# Reading the interface of a diguanylate cyclase minibinder

The target is a diguanylate cyclase from Burkholderiaceae, possibly a single domain of it. Such enzymes make the bacterial messenger cyclic di-GMP.

Target sequence: MNRAHFFKLADKEVERSKRSGKPLSFVMIDADHFKRVNDTAGHQAGDKVLTQIVLEARRSLRSIDVIARLGGEEFCLMLPATAADGAMLIAERIRATIEALRIETEAGQLAGTVSLGCASLTNEIASVQELLAVADKALYTAKETGRNRVEG

Starting binder, 93 residues: QPGERPMTDEDVDELLDKIESLFPEEVIGAESKEARREARRAFRAYAAERPIGREAYQILRRLRFQAAFAPPEQQNALLREAYEQLARLARGQ

Co-folded model of the target and the binder:
């Protein structure tokens, strides 16, 4: 799902959640040291790493959950009907699954990690832009404090 | 506090790559490439000991929305302007 399509869908889901009173969460995901993967193993290996991140993330998601690529190695999850503690649990499951993953590539078997930042709808955090800002701030903290971790 | 350490060269390169990845390859012209090089030089020259990473990432965060809805004819300028904003941030302007 491209970025513009994701933002339009997310706007609708935020409005739906506000009307229904149900929780909504976003999770930002970033592949740790992705430039190093491309530099040492080649871009085809890097593309396989990104593909595996998406596949493993989807195994932890429901059919109503959305994953979108926002940039080169950045992804965002939108989790309808999911409160902050549920989002943290889903994010930690994804982190742990990817940490354990071994990816077969033409350059051999690769391993890697992701950093994740969570945000949830509240009275103060009530738009797509605000949700992404909070999740992005949490992601930045995860990266600065050691990577391979969830912040929320 | 998170974001209080200076950005490393790797951190700067990662941020610049993230910004560029928001745009199609055909948008990336000579002016944008020069603006990118200047931003990188400015960070190395003026920001090596300044903890401005959070402010730098705010530029990326806002750009994600701007780029998603910008018409094609504005995208080259938007990319160039983002690099210029980063250069100004690095110089303390």
């Amino acid at each position: 799902m491209n970025r513009a399509h994701f933002f339009k869908l997310a706007d609708k889901e935020v409005e739906r959640s506000k009307r229904s009173g149900k929780p909504l969460s976003f999770v930002m995901i970033d592949a740790d040291h992705f430039k190093r993967v491309n530099d040492t193993a080649g871009h085809q290996a890097g593309d396989k790493v990104l593909t595996q991140i998406v596949l493993e993330a989807r195994r932890s998601l429901r059919s109503i959950d959305v994953i979108a690529r926002l940039g080169g190695e950045e992804f965002c999850l939108m989790l309808p009907a999911t409160a902050a503690d549920g989002a943290m649990l889903i994010a930690e499951r994804i982190r742990a699954t990817i940490e354990a993953l071994r990816i077969e590539t033409e350059a051999g078997q690769l391993a890697g990690t992701v950093s994740l930042g969570c945000a949830s709808l509240t009275n103060e955090i009530a738009s797509v832009q605000e949700l992404l800002a909070v999740a992005d701030k949490a992601l930045y903290t995860a990266k600065e404090t050691g990577r391979n971790r969830v912040e929320g | 506090q998170p974001g209080e350490r200076p950005m490393t060269d790797e951190d700067v390169d990662e941020l610049l790559d993230k910004i560029e990845s928001l745009f199609p390859e055909e948008v990336i012209g000579a002016e944008s490439k020069e603006a990118r090089r200047e931003a990188r030089r400015a960070f190395r020259a003026y920001a090596a000991e300044r903890p401005i990473g959070r402010e730098a990432y705010q530029i990326l965060r806002r750009l994600r929305f701007q780029a998603a809805f910008a018409p094609p004819e504005q995208q080259n300028a938007l990319l160039r302007e983002a690099y210029e904003q980063l250069a100004r941030l690095a110089r303390g302007q």

The target's site has an acidic patch (Asp30, Glu73, Glu74, Asp136), basic residues (including Arg3, Lys35, Arg36, Lys143, Arg147) and two aromatic rings (Phe7, Tyr140). The binder meets it mainly with helices 1 and 3.

All structures and outcomes here are computed, so real binding may differ. Each variant is made from the running best and compared with it. Edited residues are always the binder's, and the partners they touch are the target's.

## Variant 1

What follows from aspartate in place of Glu4, tyrosine in place of Arg54 and phenylalanine in place of Leu60? Glu4 has a backbone hydrogen bond with Glu144, Arg54 rests on Tyr140 and hydrogen-bonds to Thr141, and Leu60 grazes Glu74.

Result: Predicted affinity increases, and this becomes the running best. Tyr54 lies against Lys137 and Tyr140, making a backbone hydrogen bond with the latter, while Phe60 covers Glu74. The broad rings may outweigh Asp4's unfavorable closeness to Glu144.

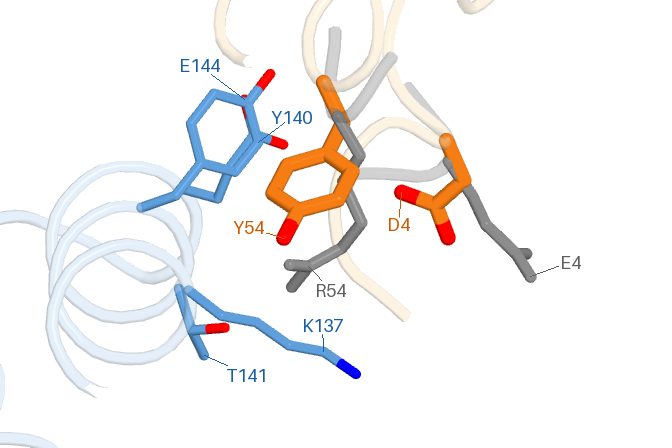
Tyrosine at 54 and aspartate at 4 near the target's Lys137, Tyr140 and Glu144, with old side chains gray, new ones orange and target residues blue. Throughout, dashed lines are the polar contacts of just the one model drawn; the text goes by what most predictions agree on, which may be fewer bonds.

## Variant 2

How does the binder fare with threonine in place of Ser21, glutamate in place of Leu22 and tyrosine in place of Phe65? Ser21 hydrogen-bonds to Gly72's backbone, Leu22 holds Arg3 by packing and a backbone hydrogen bond, and Phe65 touches Phe7 and Gln129.

Result: The edits are predicted to diminish binding sharply. No reliable complex emerges, so new contacts cannot be read. Losing leucine's nonpolar fit is one possible cause.

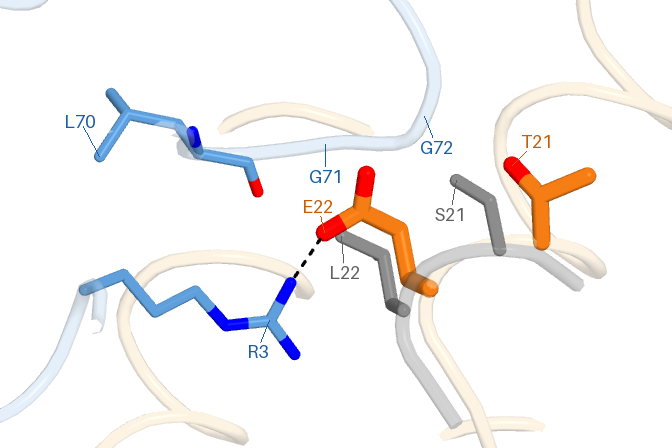
Glutamate at 22 and threonine at 21, with the target's Arg3 and Gly72.

## Variant 3

What about histidine in place of both Arg5 and Lys18, with glutamate in place of Arg64? All three old residues form salt bridges: Arg5 with Glu144, Lys18 with Asp30, Glu73 and Glu74, and Arg64 with Glu74 and Asp136.

Result: Predicted affinity decreases greatly, and the binder's placement is uncertain. Histidine is short and mostly neutral, and glutamate is negative, so the acidic patch probably loses its counter-charges.

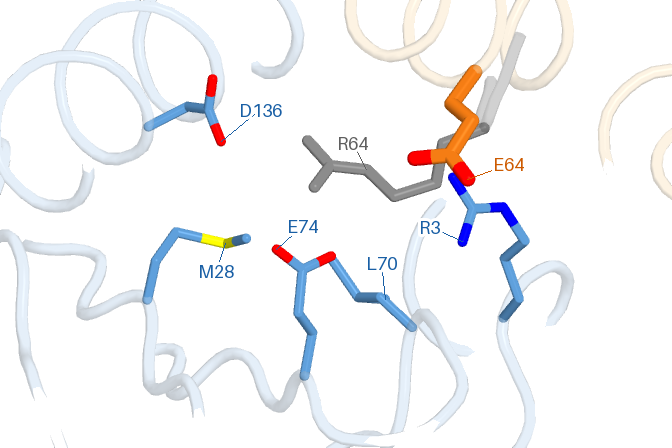
Glutamate at 64, with the target's Arg3, Glu74 and Asp136.

## Variant 4

Next come glutamate in place of Lys18, arginine in place of Leu22 and phenylalanine in place of Tyr54. The old residues engage the acidic patch, Arg3, and Lys137 with Tyr140, respectively. Which way does the prediction move?

Result: Predicted affinity decreases steeply, with no dependable arrangement of the chains. Like-charge repulsion is plausible twice over: glutamate would face three carboxylates, and arginine would face Arg3.

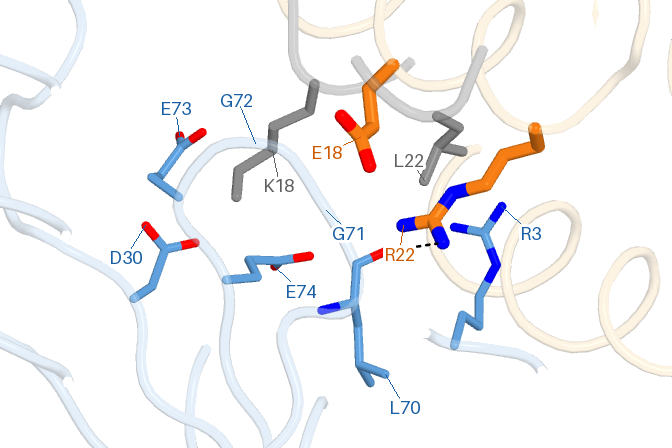
Arginine at 22 and glutamate at 18, with the target's Arg3, Asp30, Glu73 and Glu74.

## Variant 5

What happens with leucine in place of Asp13, glutamine in place of Lys18 and arginine in place of Leu22? Asp13 leans on Lys35, Lys18 bridges three acids, and Leu22 sits against Arg3.

Result: The variant is predicted to diminish binding greatly and has no well-defined position. Glutamine can donate hydrogen bonds but lacks charge, which may matter here, although the other edits confound the comparison.

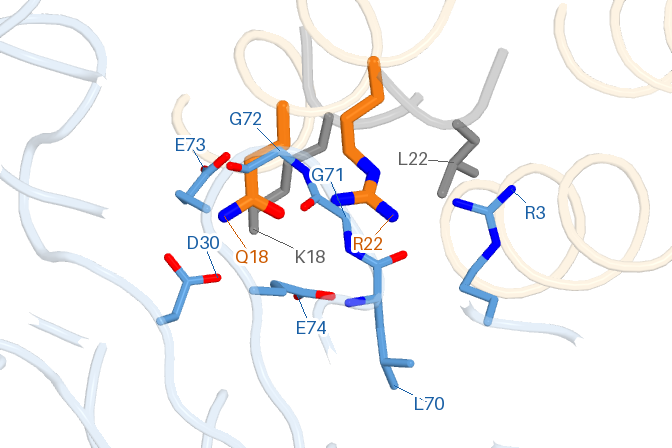
Glutamine at 18 and arginine at 22, overlaid on the earlier design's pose beside the target's Arg3, Asp30, Glu73 and Glu74.

## Variant 6

Suppose tryptophan stands in place of Gly3, Tyr57 and Arg64. Gly3 just brushes Tyr140. Tyr57 hydrogen-bonds to Glu74 and Asp136, while Arg64 pairs with both and also touches Arg3 and Leu70. What do three large rings do?

Result: Predicted affinity decreases markedly, leaving the complex unresolved. Tryptophan supplies neither tyrosine's hydroxyl nor arginine's charge, and its bulk may crowd the site.

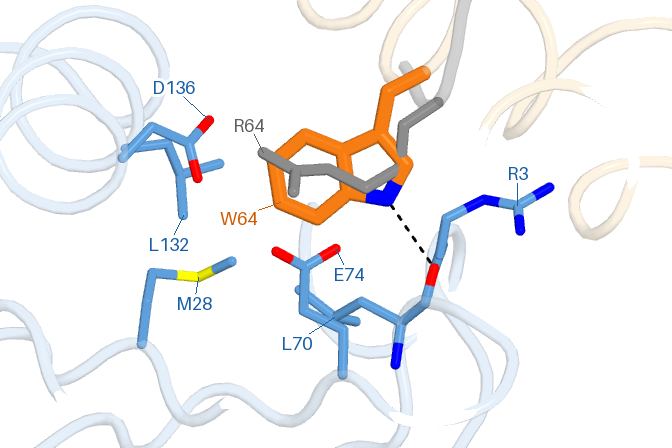
Tryptophan at 64, with the target's Leu70, Glu74 and Asp136.

## Variant 7

What comes of asparagine in place of Arg5, threonine in place of Arg61 and glutamate in place of Gln74? Arg5 forms a salt bridge with Glu144, Arg61 lies on Ala133 and Asp136, and the binder's Gln74 has no lasting partner.

Result: These edits are predicted to boost binding, and all enter the running best. Asn5 hydrogen-bonds to Glu144, Thr61 keeps the Asp136 contact, and position 74 stays clear of the target. The contacts do not explain the gain, but both arginines appear dispensable.

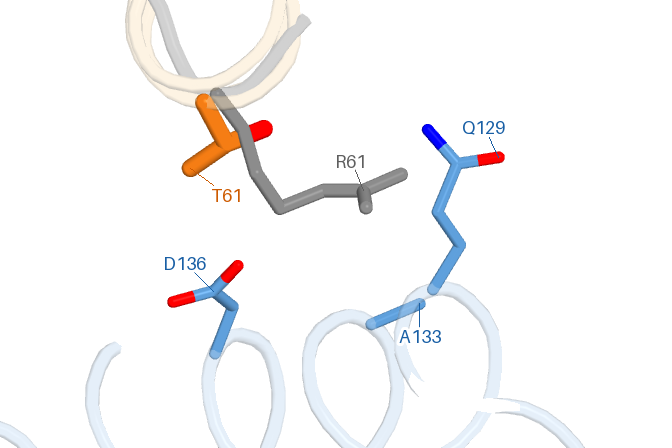
Threonine at 61, with the target's Gln129, Ala133 and Asp136.

## Variant 8

How about aspartate in place of Glu10 and arginine in place of Glu14? Glu10 pairs with Arg36. Glu14 pairs with Lys143 and Arg147 but also lies near the acids Asp30 and Glu73.

Result: Predicted affinity decreases by a wide margin. Asp10 makes no steady contact, and Arg14 sits near Arg36 and Arg147. Shorter reach and charge repulsion probably combine.

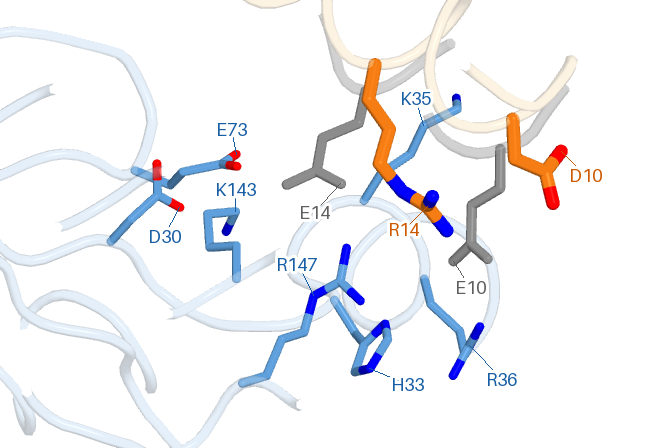
Arginine at 14 and aspartate at 10, with the target's Arg36, Lys143 and Arg147.

## Variant 9

Consider phenylalanine in place of Leu22, valine in place of Gly53 and isoleucine in place of Arg64. Leu22 contacts Arg3, Gly53 skims Tyr140, and Arg64 bridges Glu74 and Asp136. What is the effect of these nonpolar residues?

Result: They are predicted to diminish binding severely, and no trustworthy pose is found. Isoleucine cannot pair with either acid, a likely contributor.

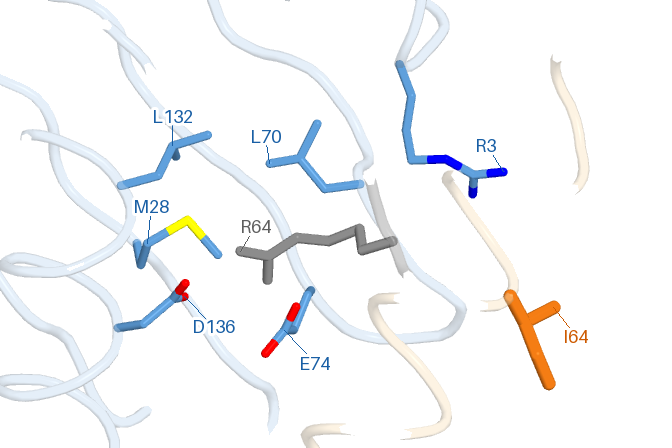
Isoleucine at 64, superimposed on the earlier design's pose near the target's Leu70, Glu74 and Asp136.

## Variant 10

What changes with aspartate in place of Glu10, alanine in place of Lys18 and isoleucine in place of Leu22? The original residues meet Arg36, the acidic patch and Arg3, respectively.

Result: Predicted affinity again decreases sharply, without a settled binding mode. Two edits are chemically mild, so suspicion falls on the lost lysine, though it is not tested alone.

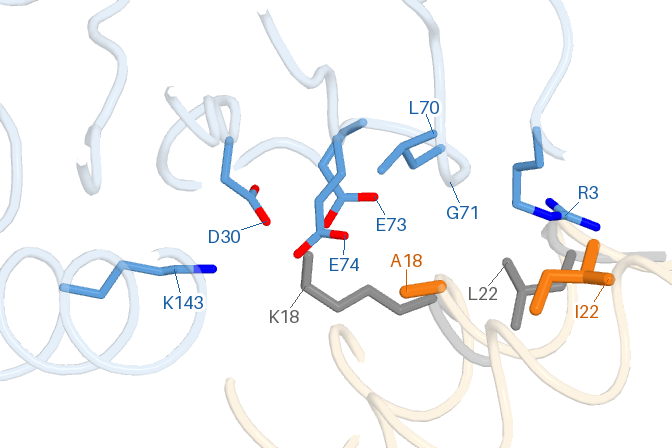
Alanine at 18 and isoleucine at 22, laid over the earlier design's pose with the target's Arg3, Asp30, Glu73 and Glu74.

## Variant 11

Where do phenylalanine in place of Asp17, valine in place of Arg64 and alanine in place of Phe65 lead? Asp17 pairs with Lys35, Arg64 pairs with Glu74 and Asp136, and Phe65 rests on Phe7 and Gln129.

Result: The combination is predicted to diminish binding heavily, and the docking is unclear. It probably sacrifices salt bridges on both helices as well as cover for Phe7.

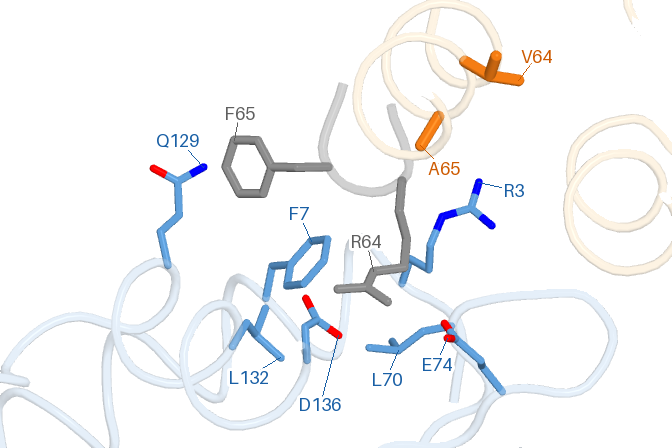
Valine at 64 and alanine at 65, overlaid on the earlier design's pose by the target's Phe7, Glu74 and Asp136.

## Variant 12

What of aspartate in place of Glu14, isoleucine in place of Tyr54 and leucine in place of Phe65? Glu14 reaches Lys143 and Arg147, Tyr54 meets Lys137 and Tyr140, and Phe65 meets Phe7 and Gln129.

Result: Predicted affinity decreases. Ile54 and Leu65 keep their packing partners, but the backbone hydrogen bond with Tyr140 goes. Asp14 loses its salt bridges, probably being too short, and the binder's Asp13 and Asp17 let go of Lys35. New hydrogen bonds from binder residues 58 and 61 apparently do not compensate.

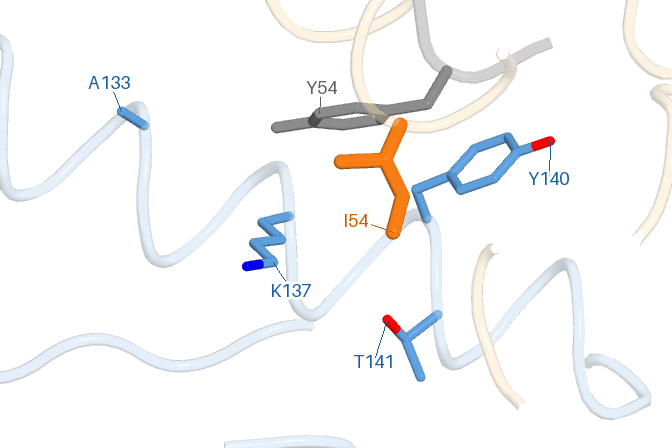
Isoleucine at 54, with the target's Lys137 and Tyr140.

## Variant 13

What do glycine in place of Asp11 and alanine in place of Gly53 bring? The binder's Asp11 currently lies near the like-charged Glu144, and Gly53 hardly reaches Tyr140.

Result: Predicted affinity decreases greatly. Gly11 has no steady partner. Ala53 presses on Tyr140, which loses its hydrogen bonds with the binder's Asp4 and Tyr54. The added methyl may disturb that fit, or glycine may loosen helix 1.

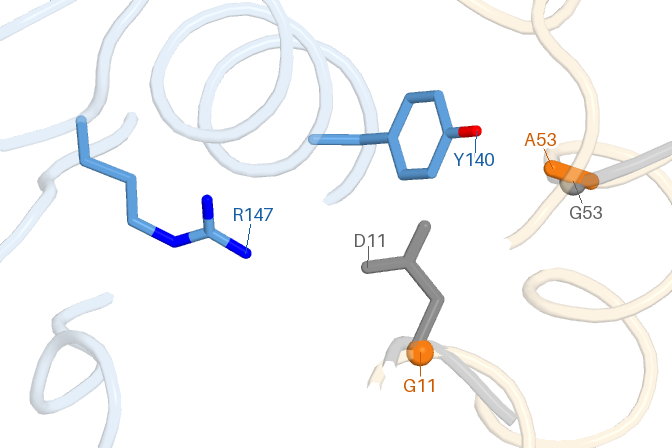
Alanine at 53 and glycine at 11, with the target's Tyr140 and Arg147.

## Variant 14

Take alanine in place of Leu22, glutamate in place of Phe60 and aspartate in place of Arg64. Leu22 lies on Arg3, Phe60 covers Glu74, and Arg64 bridges Glu74 and Asp136. How does the site respond?

Result: This set is predicted to diminish binding drastically and yields no credible complex. Two new carboxylates would face an already acidic surface, making repulsion likely.

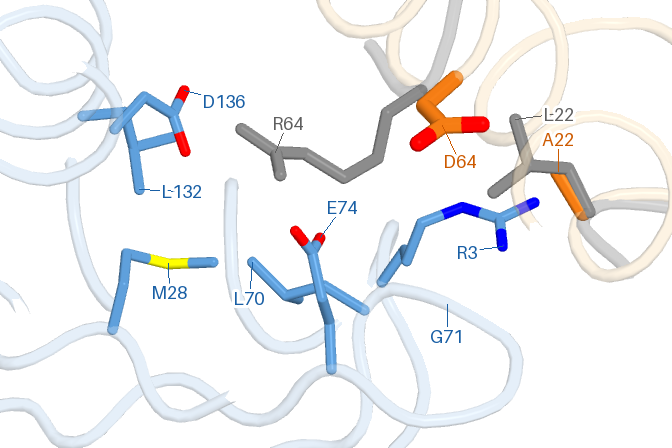
Aspartate at 64 and alanine at 22, placed on the earlier design's pose with the target's Arg3, Glu74 and Asp136.

## Variant 15

What happens with lysine in place of Glu25 and arginine in place of Phe65? Glu25, in a loop, has no steady partner, while Phe65 touches Phe7 and Gln129.

Result: The pair is predicted to boost binding and joins the running best. Arg65 still packs against Phe7 and adds a salt bridge with the target's Asp11. Lys25 remains unengaged, so arginine is the likelier source of the gain, though it is not isolated.

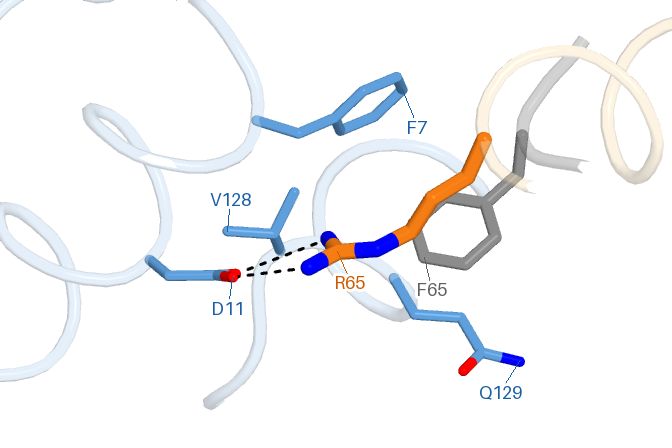
Arginine at 65, with the target's Phe7 and Asp11.

## What the target wants

The overall best carries the edits of variants 1, 7 and 15, and its predicted affinity is far above that of the start.

Its sequence: QPGDNPMTDEDVDELLDKIESLFPKEVIGAESKEARREARRAFRAYAAERPIGYEAYQIFTRLRRQAAFAPPEEQNALLREAYEQLARLARGQ

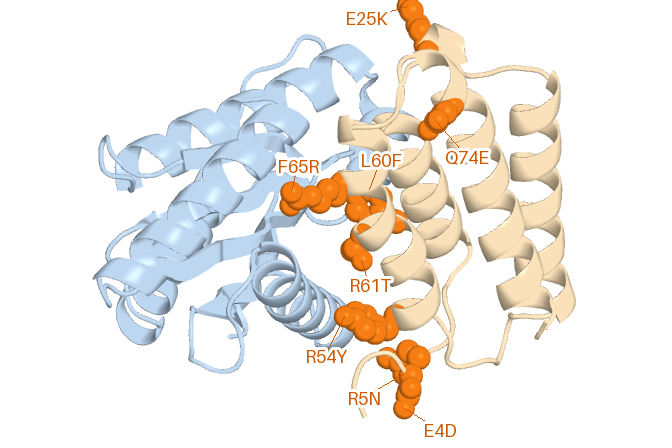
The whole final complex, with the target pale blue, the binder pale orange and side chains that differ from the start as orange spheres.

The predictions favor long, positive side chains at binder positions 18 and 64, facing the target's acidic patch. Every variant replacing either fares far worse, as does every variant replacing Leu22 beside the target's Arg3, though always alongside other edits.

Along helix 1, they favor glutamate's reach at 10 and 14, with aspartates at 11 and 17 pairing with the target's Arg147 and Lys35. Along helix 3, they favor aromatic rings at 54, 57 and 60 over the target's Tyr140 and Glu74, and arginine at 65 to reach both its Phe7 and its Asp11.

They argue against placing acids opposite the acidic patch, shortening side chains that form salt bridges and, more tentatively, enlarging the binder's Gly53.